A phenylalanine on one helix of the target, an integrase protein from Pseudomonas, lay amid a broad patch of aromatic and aliphatic side chains. An 83-residue helical minibinder was modelled against this patch.

Target sequence: MTRPFIPFPIFPPYVYWRPNQLRSFPTNLAVADRLAQIDPAAHPFINLWYVDRYVNWIAHNWGAENPHRQYHSCIMGLEKMLNWSFAHGLSLVDWRRKDFENYAEFVLNPPKAWTV

Starting binder sequence: MDKKKIKKVDKMLAALYLLNDIFDKLPKYNFSKKEKGDVLKFLKKEPKKSKKKGKLDSWDDVIEPVKIVKKAVEKEIKKKKKK

A model of the two together, with the target as the first chain:
Amino acid sequence: MTRPFIPFPIFPPYVYWRPNQLRSFPTNLAVADRLAQIDPAAHPFINLWYVDRYVNWIAHNWGAENPHRQYHSCIMGLEKMLNWSFAHGLSLVDWRRKDFENYAEFVLNPPKAWTV
Amino acid sequence: MDKKKIKKVDKMLAALYLLNDIFDKLPKYNFSKKEKGDVLKFLKKEPKKSKKKGKLDSWDDVIEPVKIVKKAVEKEIKKKKKK
């Protein structure tokens, strides 16, 4: 039996969020320390960059009048997905069909540690 | 940064963003265990184009079924609200 992965907050509150500036994430020093502990096979910094870039696009193109709410709606799901990918030592570029299916089943019935 | 990888990941994130939105709504609107299971079964069906086991040639083949499920779930939510 493997040790359970404890999901952690990755994205800051909207007011502290600096999109496309992963290396200047000073309000997230604890996040950077945690990312450094993740299995390198999951490519945690590159995958964070992919998700951060996408969240920026969604928040500003889809929620133009209320980017704050759109940001929080977006990270609610994608942060969970990113934590799941980290927990499985899996880089986003390496996801296969089976990984999608496993994630879908996981999201439908998540463990208590993954629910708020 | 490889533009092909960026486009692939963007499509993946779009599919997963929609999936998360769907699955947040299922418990919120009291979908039954059977209804949730039917959604999962539909999403697990491999499209005819992707008959190669274990390969994910295009996230388009994943995102399209997710969009279909999203529309079906939204339609069912409207029915549940009218009751």

All structures and effects on binding described here were computed, not measured.

That phenylalanine, target Phe100, met Leu16 from the binder's first helix and Trp59, Val62 and Val66 from its fourth. The first helix stretched across the site from target Trp49 to Leu108, while the second lay along target Glu101, Ala104 and Glu105. Each candidate was made by mutating the best design so far, initially the starting binder, and was compared with it.

Following p.Met12Val/p.Leu13Phe/p.Leu19Phe, the complex was predicted to be far less stable. All three positions lay on the first helix, where Met12 had rested against target Leu92 and Trp95, Leu13 against target Val51 and Tyr54, and Leu19 against target Tyr103 and Ala104. The mutant could not be placed reliably. Shortening one side chain and adding two rings may have spoiled the fit, but no single mutation could be blamed.

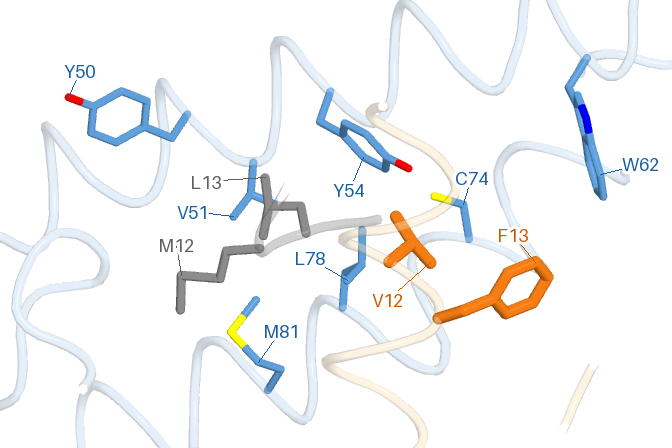
Binder p.Leu13Phe and p.Met12Val are laid onto the earlier pose, with old side chains gray, new ones orange, and target residues, including Val51, Tyr54 and Met81, blue. The close-ups each come from a single predicted structure, whose polar contacts are dashed; the discussion ignores those that don't recur across predictions.

The predicted verdict on p.Leu19Ile/p.Leu40Ile/p.Trp59Phe was that it was detrimental. Binder Ile40 kept the leucine's partners, target Ala104, Glu105 and Leu108, and binder Phe59 still met target Trp95 and Phe100. Position 19, however, exchanged target Tyr103 and Ala104 for Phe100. Isoleucine branches nearer the backbone than leucine and may have suited these helices less well, though the smaller ring at 59 could also have contributed.

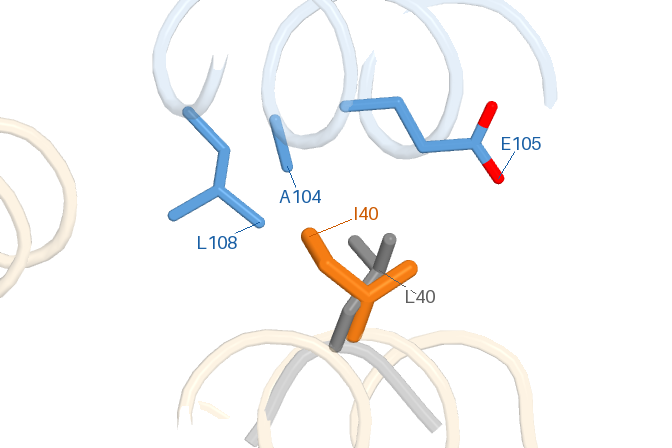
Binder p.Leu40Ile is shown beside target Ala104, Glu105 and Leu108.

In the p.Leu26Met candidate, modelled recognition of the target was about equal to that of the best design so far, and the mutation was not kept. Leu26, on the first helix, had only grazed target Leu108, and methionine found no lasting partner, so there was probably little to lose.

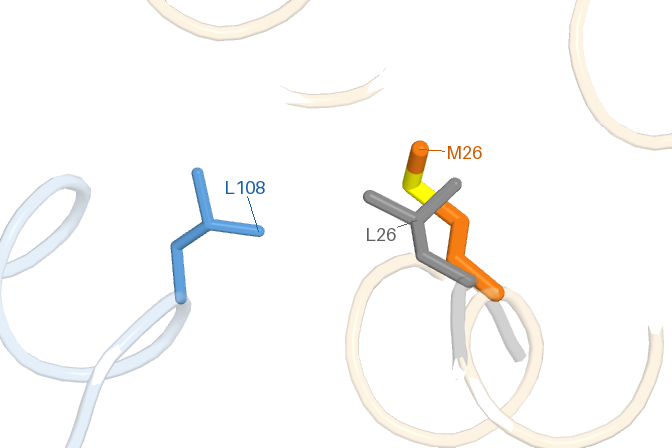
Binder p.Leu26Met is shown with target Leu108.

When p.Asp10Ser/p.Ile22Phe/p.Lys52Asn was applied, binding was expected to weaken greatly. Asp10, on the binder's first helix, had formed a salt bridge with target Arg53, whereas the short, neutral serine merely brushed target Tyr54. Binder positions 22 and 52 had no steady hold on the target before or after. The lost charge pair was the likeliest cause, although it was never tested alone.

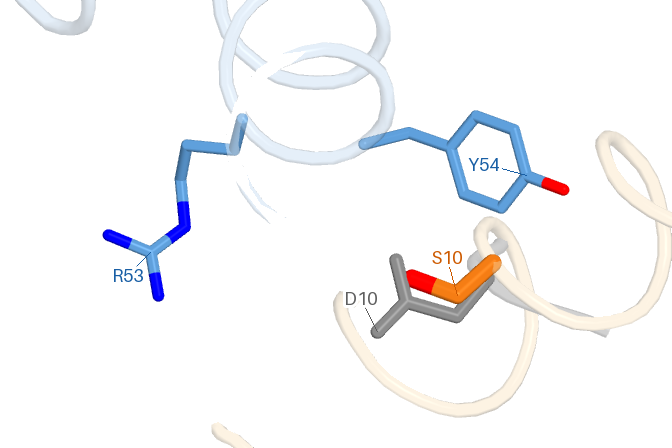
Binder p.Asp10Ser appears with target Arg53 and Tyr54.

What p.Asn20Trp did to predicted binding was essentially nothing, so it was set aside. On the first helix, Asn20 had hydrogen-bonded to target Tyr103 and to the backbone of target Gly77. Tryptophan gave up those bonds and spread over target Met76, Gly77, Lys80 and Val107. The added packing plausibly offset the lost polar interactions.

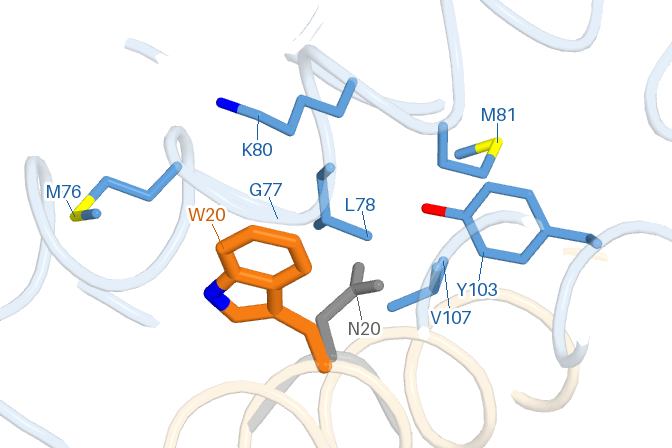
Binder p.Asn20Trp is shown among target residues including Met76, Gly77, Lys80, Tyr103 and Val107.

Candidate p.Leu40Lys/p.Leu43Gln/p.Val62Trp led to a large loss of predicted affinity. Binder Leu40 had covered target Ala104, Glu105 and Leu108, binder Leu43 had made a backbone hydrogen bond to target Arg97, and binder Val62 had touched target Phe100. No trustworthy arrangement emerged for the mutant. Two polar replacements on the second helix may have weakened hydrophobic packing, or tryptophan may have crowded the fourth.

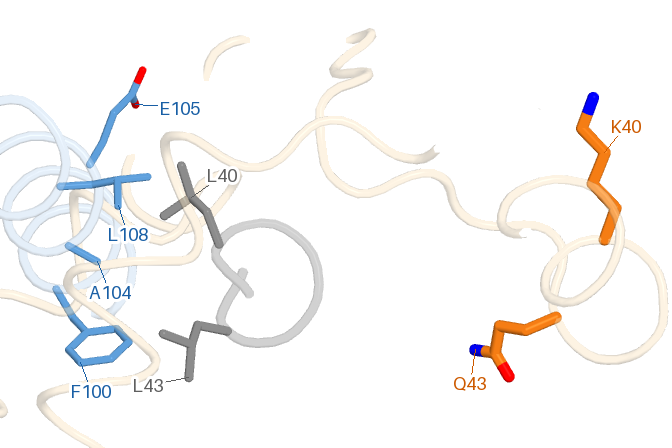
Binder p.Leu43Gln and p.Leu40Lys are laid onto the earlier pose beside target Phe100, Ala104, Glu105 and Leu108.

Following p.Phe23Pro, the modelled complex was much less stable. The binder's Phe23 ring had lain across target Ala104, Val107 and Leu108, and without it the binder's placement became uncertain. Proline offers less hydrophobic surface and lacks the amide hydrogen needed for helical hydrogen bonding, so it could have both removed an anchor and distorted the first helix.

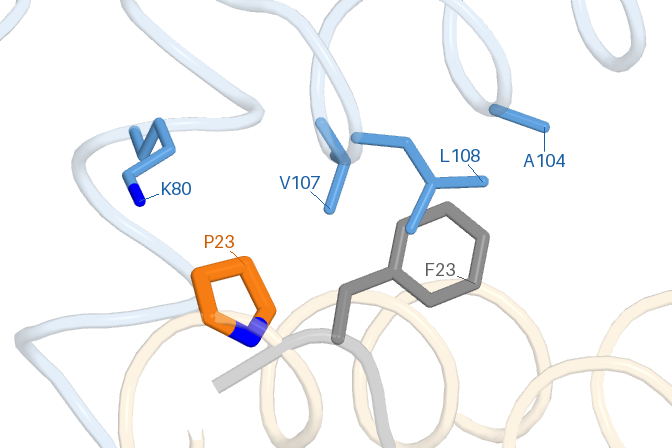
Binder p.Phe23Pro appears with target Lys80, Ala104, Val107 and Leu108.

For p.Val9Tyr, the computed verdict was unfavorable. Val9, on the first helix, had touched target Tyr50, and tyrosine reached target Leu92 and Val93 as well. Yet binder Ile6 lost target Trp49, and binder Trp59 lost target Phe100. The larger side chain may have acted as a wedge, gaining neighbors locally while loosening the fit elsewhere.

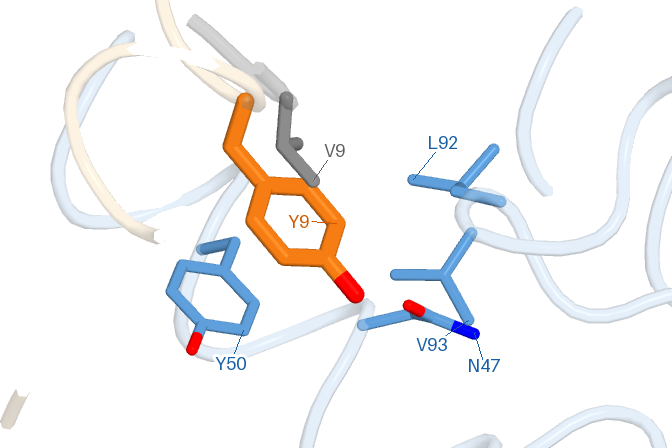
Binder p.Val9Tyr is shown with target Asn47, Tyr50, Leu92 and Val93.

In the p.Pro65Gly candidate, predicted recognition of the target improved, making it the best design so far. Neither residue at this fourth-helix position engaged the target. Elsewhere, binder Ala15 gained target Phe100 and binder Val9 gained target Leu92 and Val93, while binder Asn20 lost its hydrogen bonds and binder Lys36 left target Leu108. Removing a helical proline may have let the binder settle differently. The Val9 contacts alone were an unlikely explanation, since they had also appeared with p.Leu26Met.

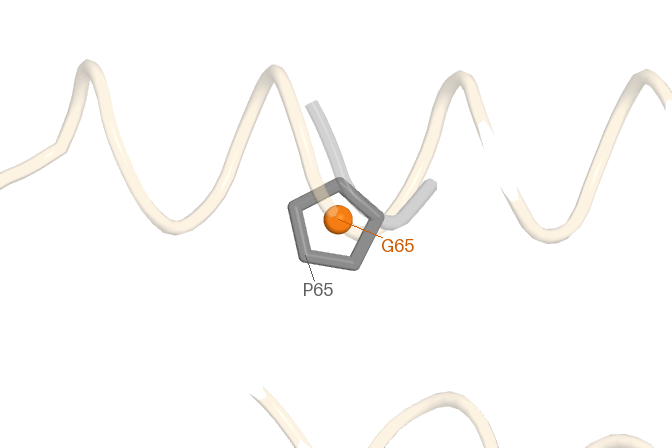
Binder p.Pro65Gly is shown with no target residue near enough to draw.

When p.Val9Leu was applied to this new background, the association was predicted to weaken. Leucine met the same target residues as valine, namely Tyr50, Leu92 and Val93. Although binder Lys36 regained target Leu108, binder Lys5, Ile6 and Ala15 lost target Val93, Trp49 and Phe100, respectively. As with tyrosine, extra bulk here seemed to disturb the seating of the first helix.

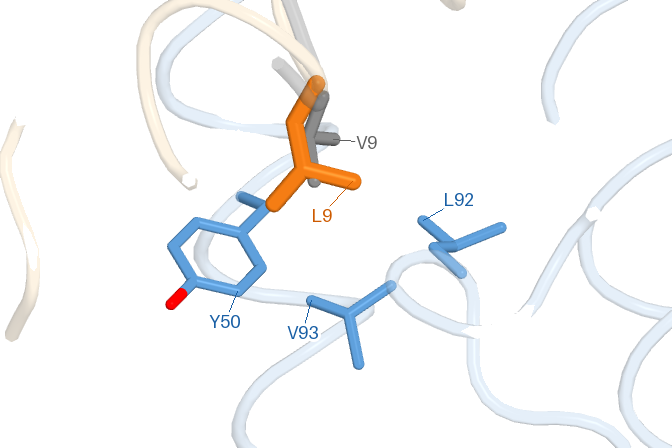
Binder p.Val9Leu is shown against target Tyr50, Leu92 and Val93.

What p.Lys51Pro did to computed binding was negligible, and it was not carried forward. This third-helix position had no persistent target contact with either side chain. That may be why proline was tolerated here, unlike at binder position 23.

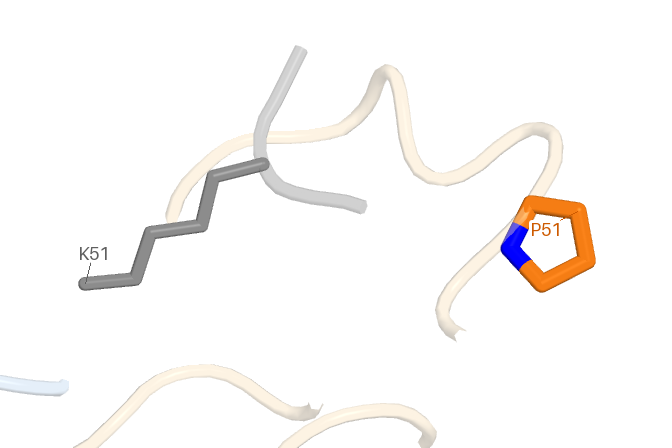
Binder p.Lys51Pro is shown with the old binder laid onto the new pose and no target residue close enough to draw.

Candidate p.Val9Leu/p.Leu19Ile/p.Asn20Asp brought a steep drop in predicted affinity. Binder Asp20 gained a salt bridge to target Lys80 and a hydrogen bond to target Tyr103. However, binder Ile19 kept only target Phe100, losing Tyr103 and Ala104. Binder Leu9 retained valine's partners, but binder Met1 and Ile6 left target Trp49, and binder Lys8 lost its hydrogen bond to the backbone of target Val93. The new polar contacts apparently could not make up for these losses.

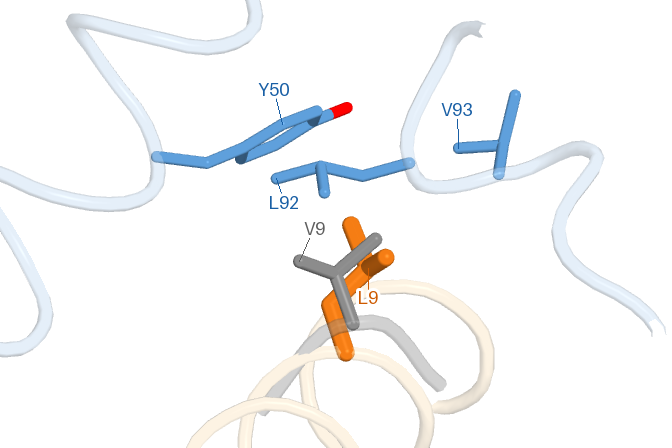
This candidate's p.Val9Leu appears beside target Tyr50, Leu92 and Val93.

Following p.Leu16Ile/p.Asn20Asp/p.Val62Ile, the complex was predicted to be about equally stable, so none of these was adopted. Each position kept its partners: target Met81, Trp95, Phe100 and Tyr103 for Ile16, target Gly77 for Asp20, and target Arg97 and Phe100 for Ile62. These modest changes seemed to preserve the fit. Aspartate formed no salt bridge this time, suggesting that the earlier one depended on its surroundings.

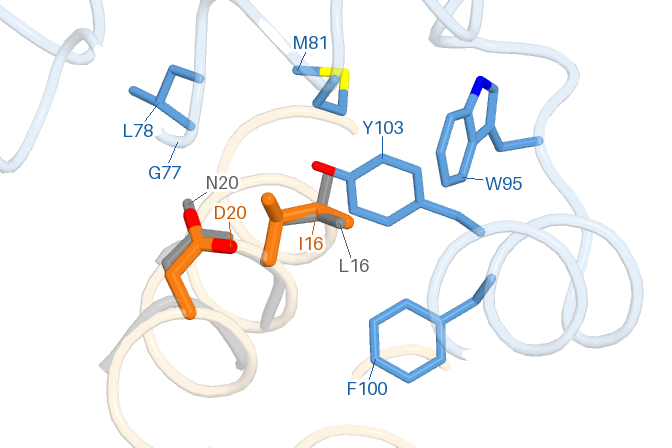
Binder p.Leu16Ile and p.Asn20Asp are shown with target Gly77, Leu78, Met81, Trp95, Phe100 and Tyr103.

The p.Lys45Glu mutation was judged inconsequential for predicted binding and was left behind. Lys45, at the end of the second helix, had only skimmed target Arg97, and glutamate made a backbone hydrogen bond to it. No salt bridge appeared, which may explain why reversing the charge beside an arginine achieved so little.

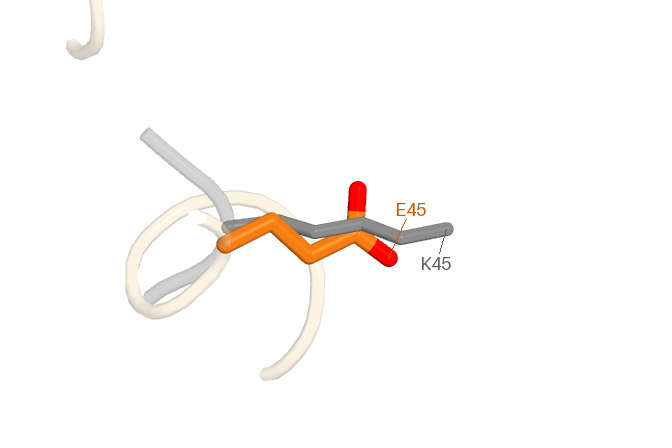
Binder p.Lys45Glu is shown without target residues, none being close enough to draw.

In the p.Val9Leu/p.Tyr17Ile/p.Pro27Tyr candidate, modelled recognition was poorer than in the best design so far. On the first helix, Tyr17 had reached target Ile58 and Cys74, whereas isoleucine met target Tyr54 and Leu78. Binder position 27 remained without a steady partner. Binder Leu9 kept the usual neighbors, but binder Ile6 again lost target Trp49 and binder Ala15 lost target Phe100. Because p.Val9Leu had been unfavorable alone, the effects of its companions remained unclear.

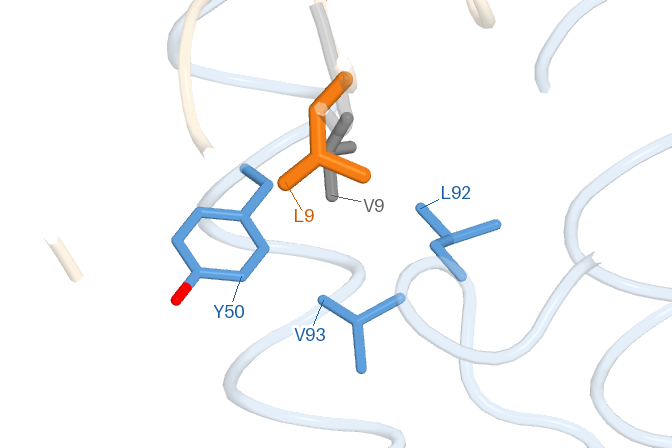
Target Tyr50, Leu92 and Val93 are drawn around this candidate's p.Val9Leu.

When p.Lys8Arg/p.Leu16Ile/p.Ala72Arg was applied, binding was expected to strengthen, and all three mutations were kept. Lys8, on the first helix, had hydrogen-bonded to the backbone of target Val93, and arginine's branched tip reached the backbone of target Trp95 too. Binder Ile16 added target Leu78 to the leucine's partners, while position 72, on the fourth helix, stayed out of steady contact. Elsewhere, binder Tyr17 gained a hydrogen bond to target Gln70 and binder Leu43 met target Phe100. Arg8 was a plausible contributor, but no candidate isolated it.

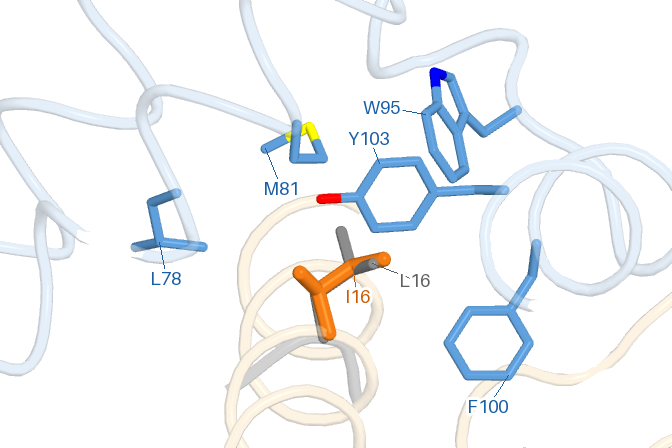
Binder p.Leu16Ile is shown among target Leu78, Met81, Trp95, Phe100 and Tyr103.

The best design overall therefore carried p.Lys8Arg/p.Leu16Ile/p.Pro65Gly/p.Ala72Arg. It was predicted to bind far better than the starting binder, and its interface was modelled with confidence.

Final binder sequence: MDKKKIKRVDKMLAAIYLLNDIFDKLPKYNFSKKEKGDVLKFLKKEPKKSKKKGKLDSWDDVIEGVKIVKKRVEKEIKKKKKK

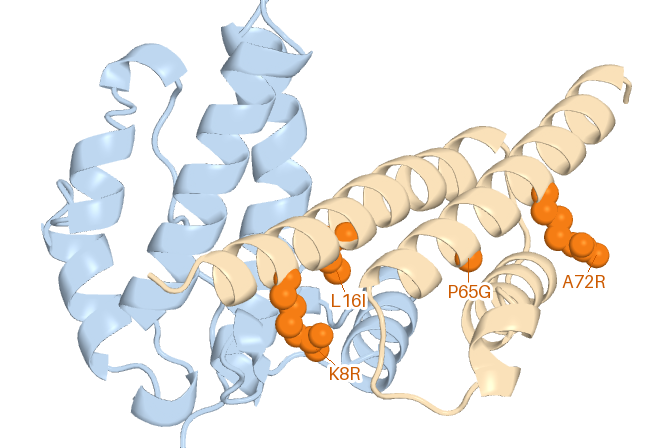
The whole final complex is shown with the target pale blue, the binder pale orange, and side chains that differ from the start as orange spheres.

Taken together, the predictions favored a closely fitted hydrophobic face on the binder's first helix: Met12 and Leu13, leucine or isoleucine at 16, Leu19 against target Tyr103 and Ala104, and Phe23 over target Ala104, Val107 and Leu108. Binder Leu40, Leu43, Trp59, Val62 and Val66 extended this surface along the target helix bearing Phe100. Most of these preferences rested on grouped mutations or on contacts alone. Evidence was more direct at binder position 9, where compact valine outperformed both leucine and tyrosine.

Around that face, the predictions favored an acidic residue at binder position 10 opposite target Arg53, arginine at 8 beside the backbone of target Val93 and Trp95, and glycine over proline at 65. Binder position 20 accepted quite different side chains. The changes to avoid were extra bulk at binder position 9 and proline at 23 and, less certainly, loss of the charge at 10, replacement of leucine at 19, polar residues at 40 and 43, and large rings at 13 or 62.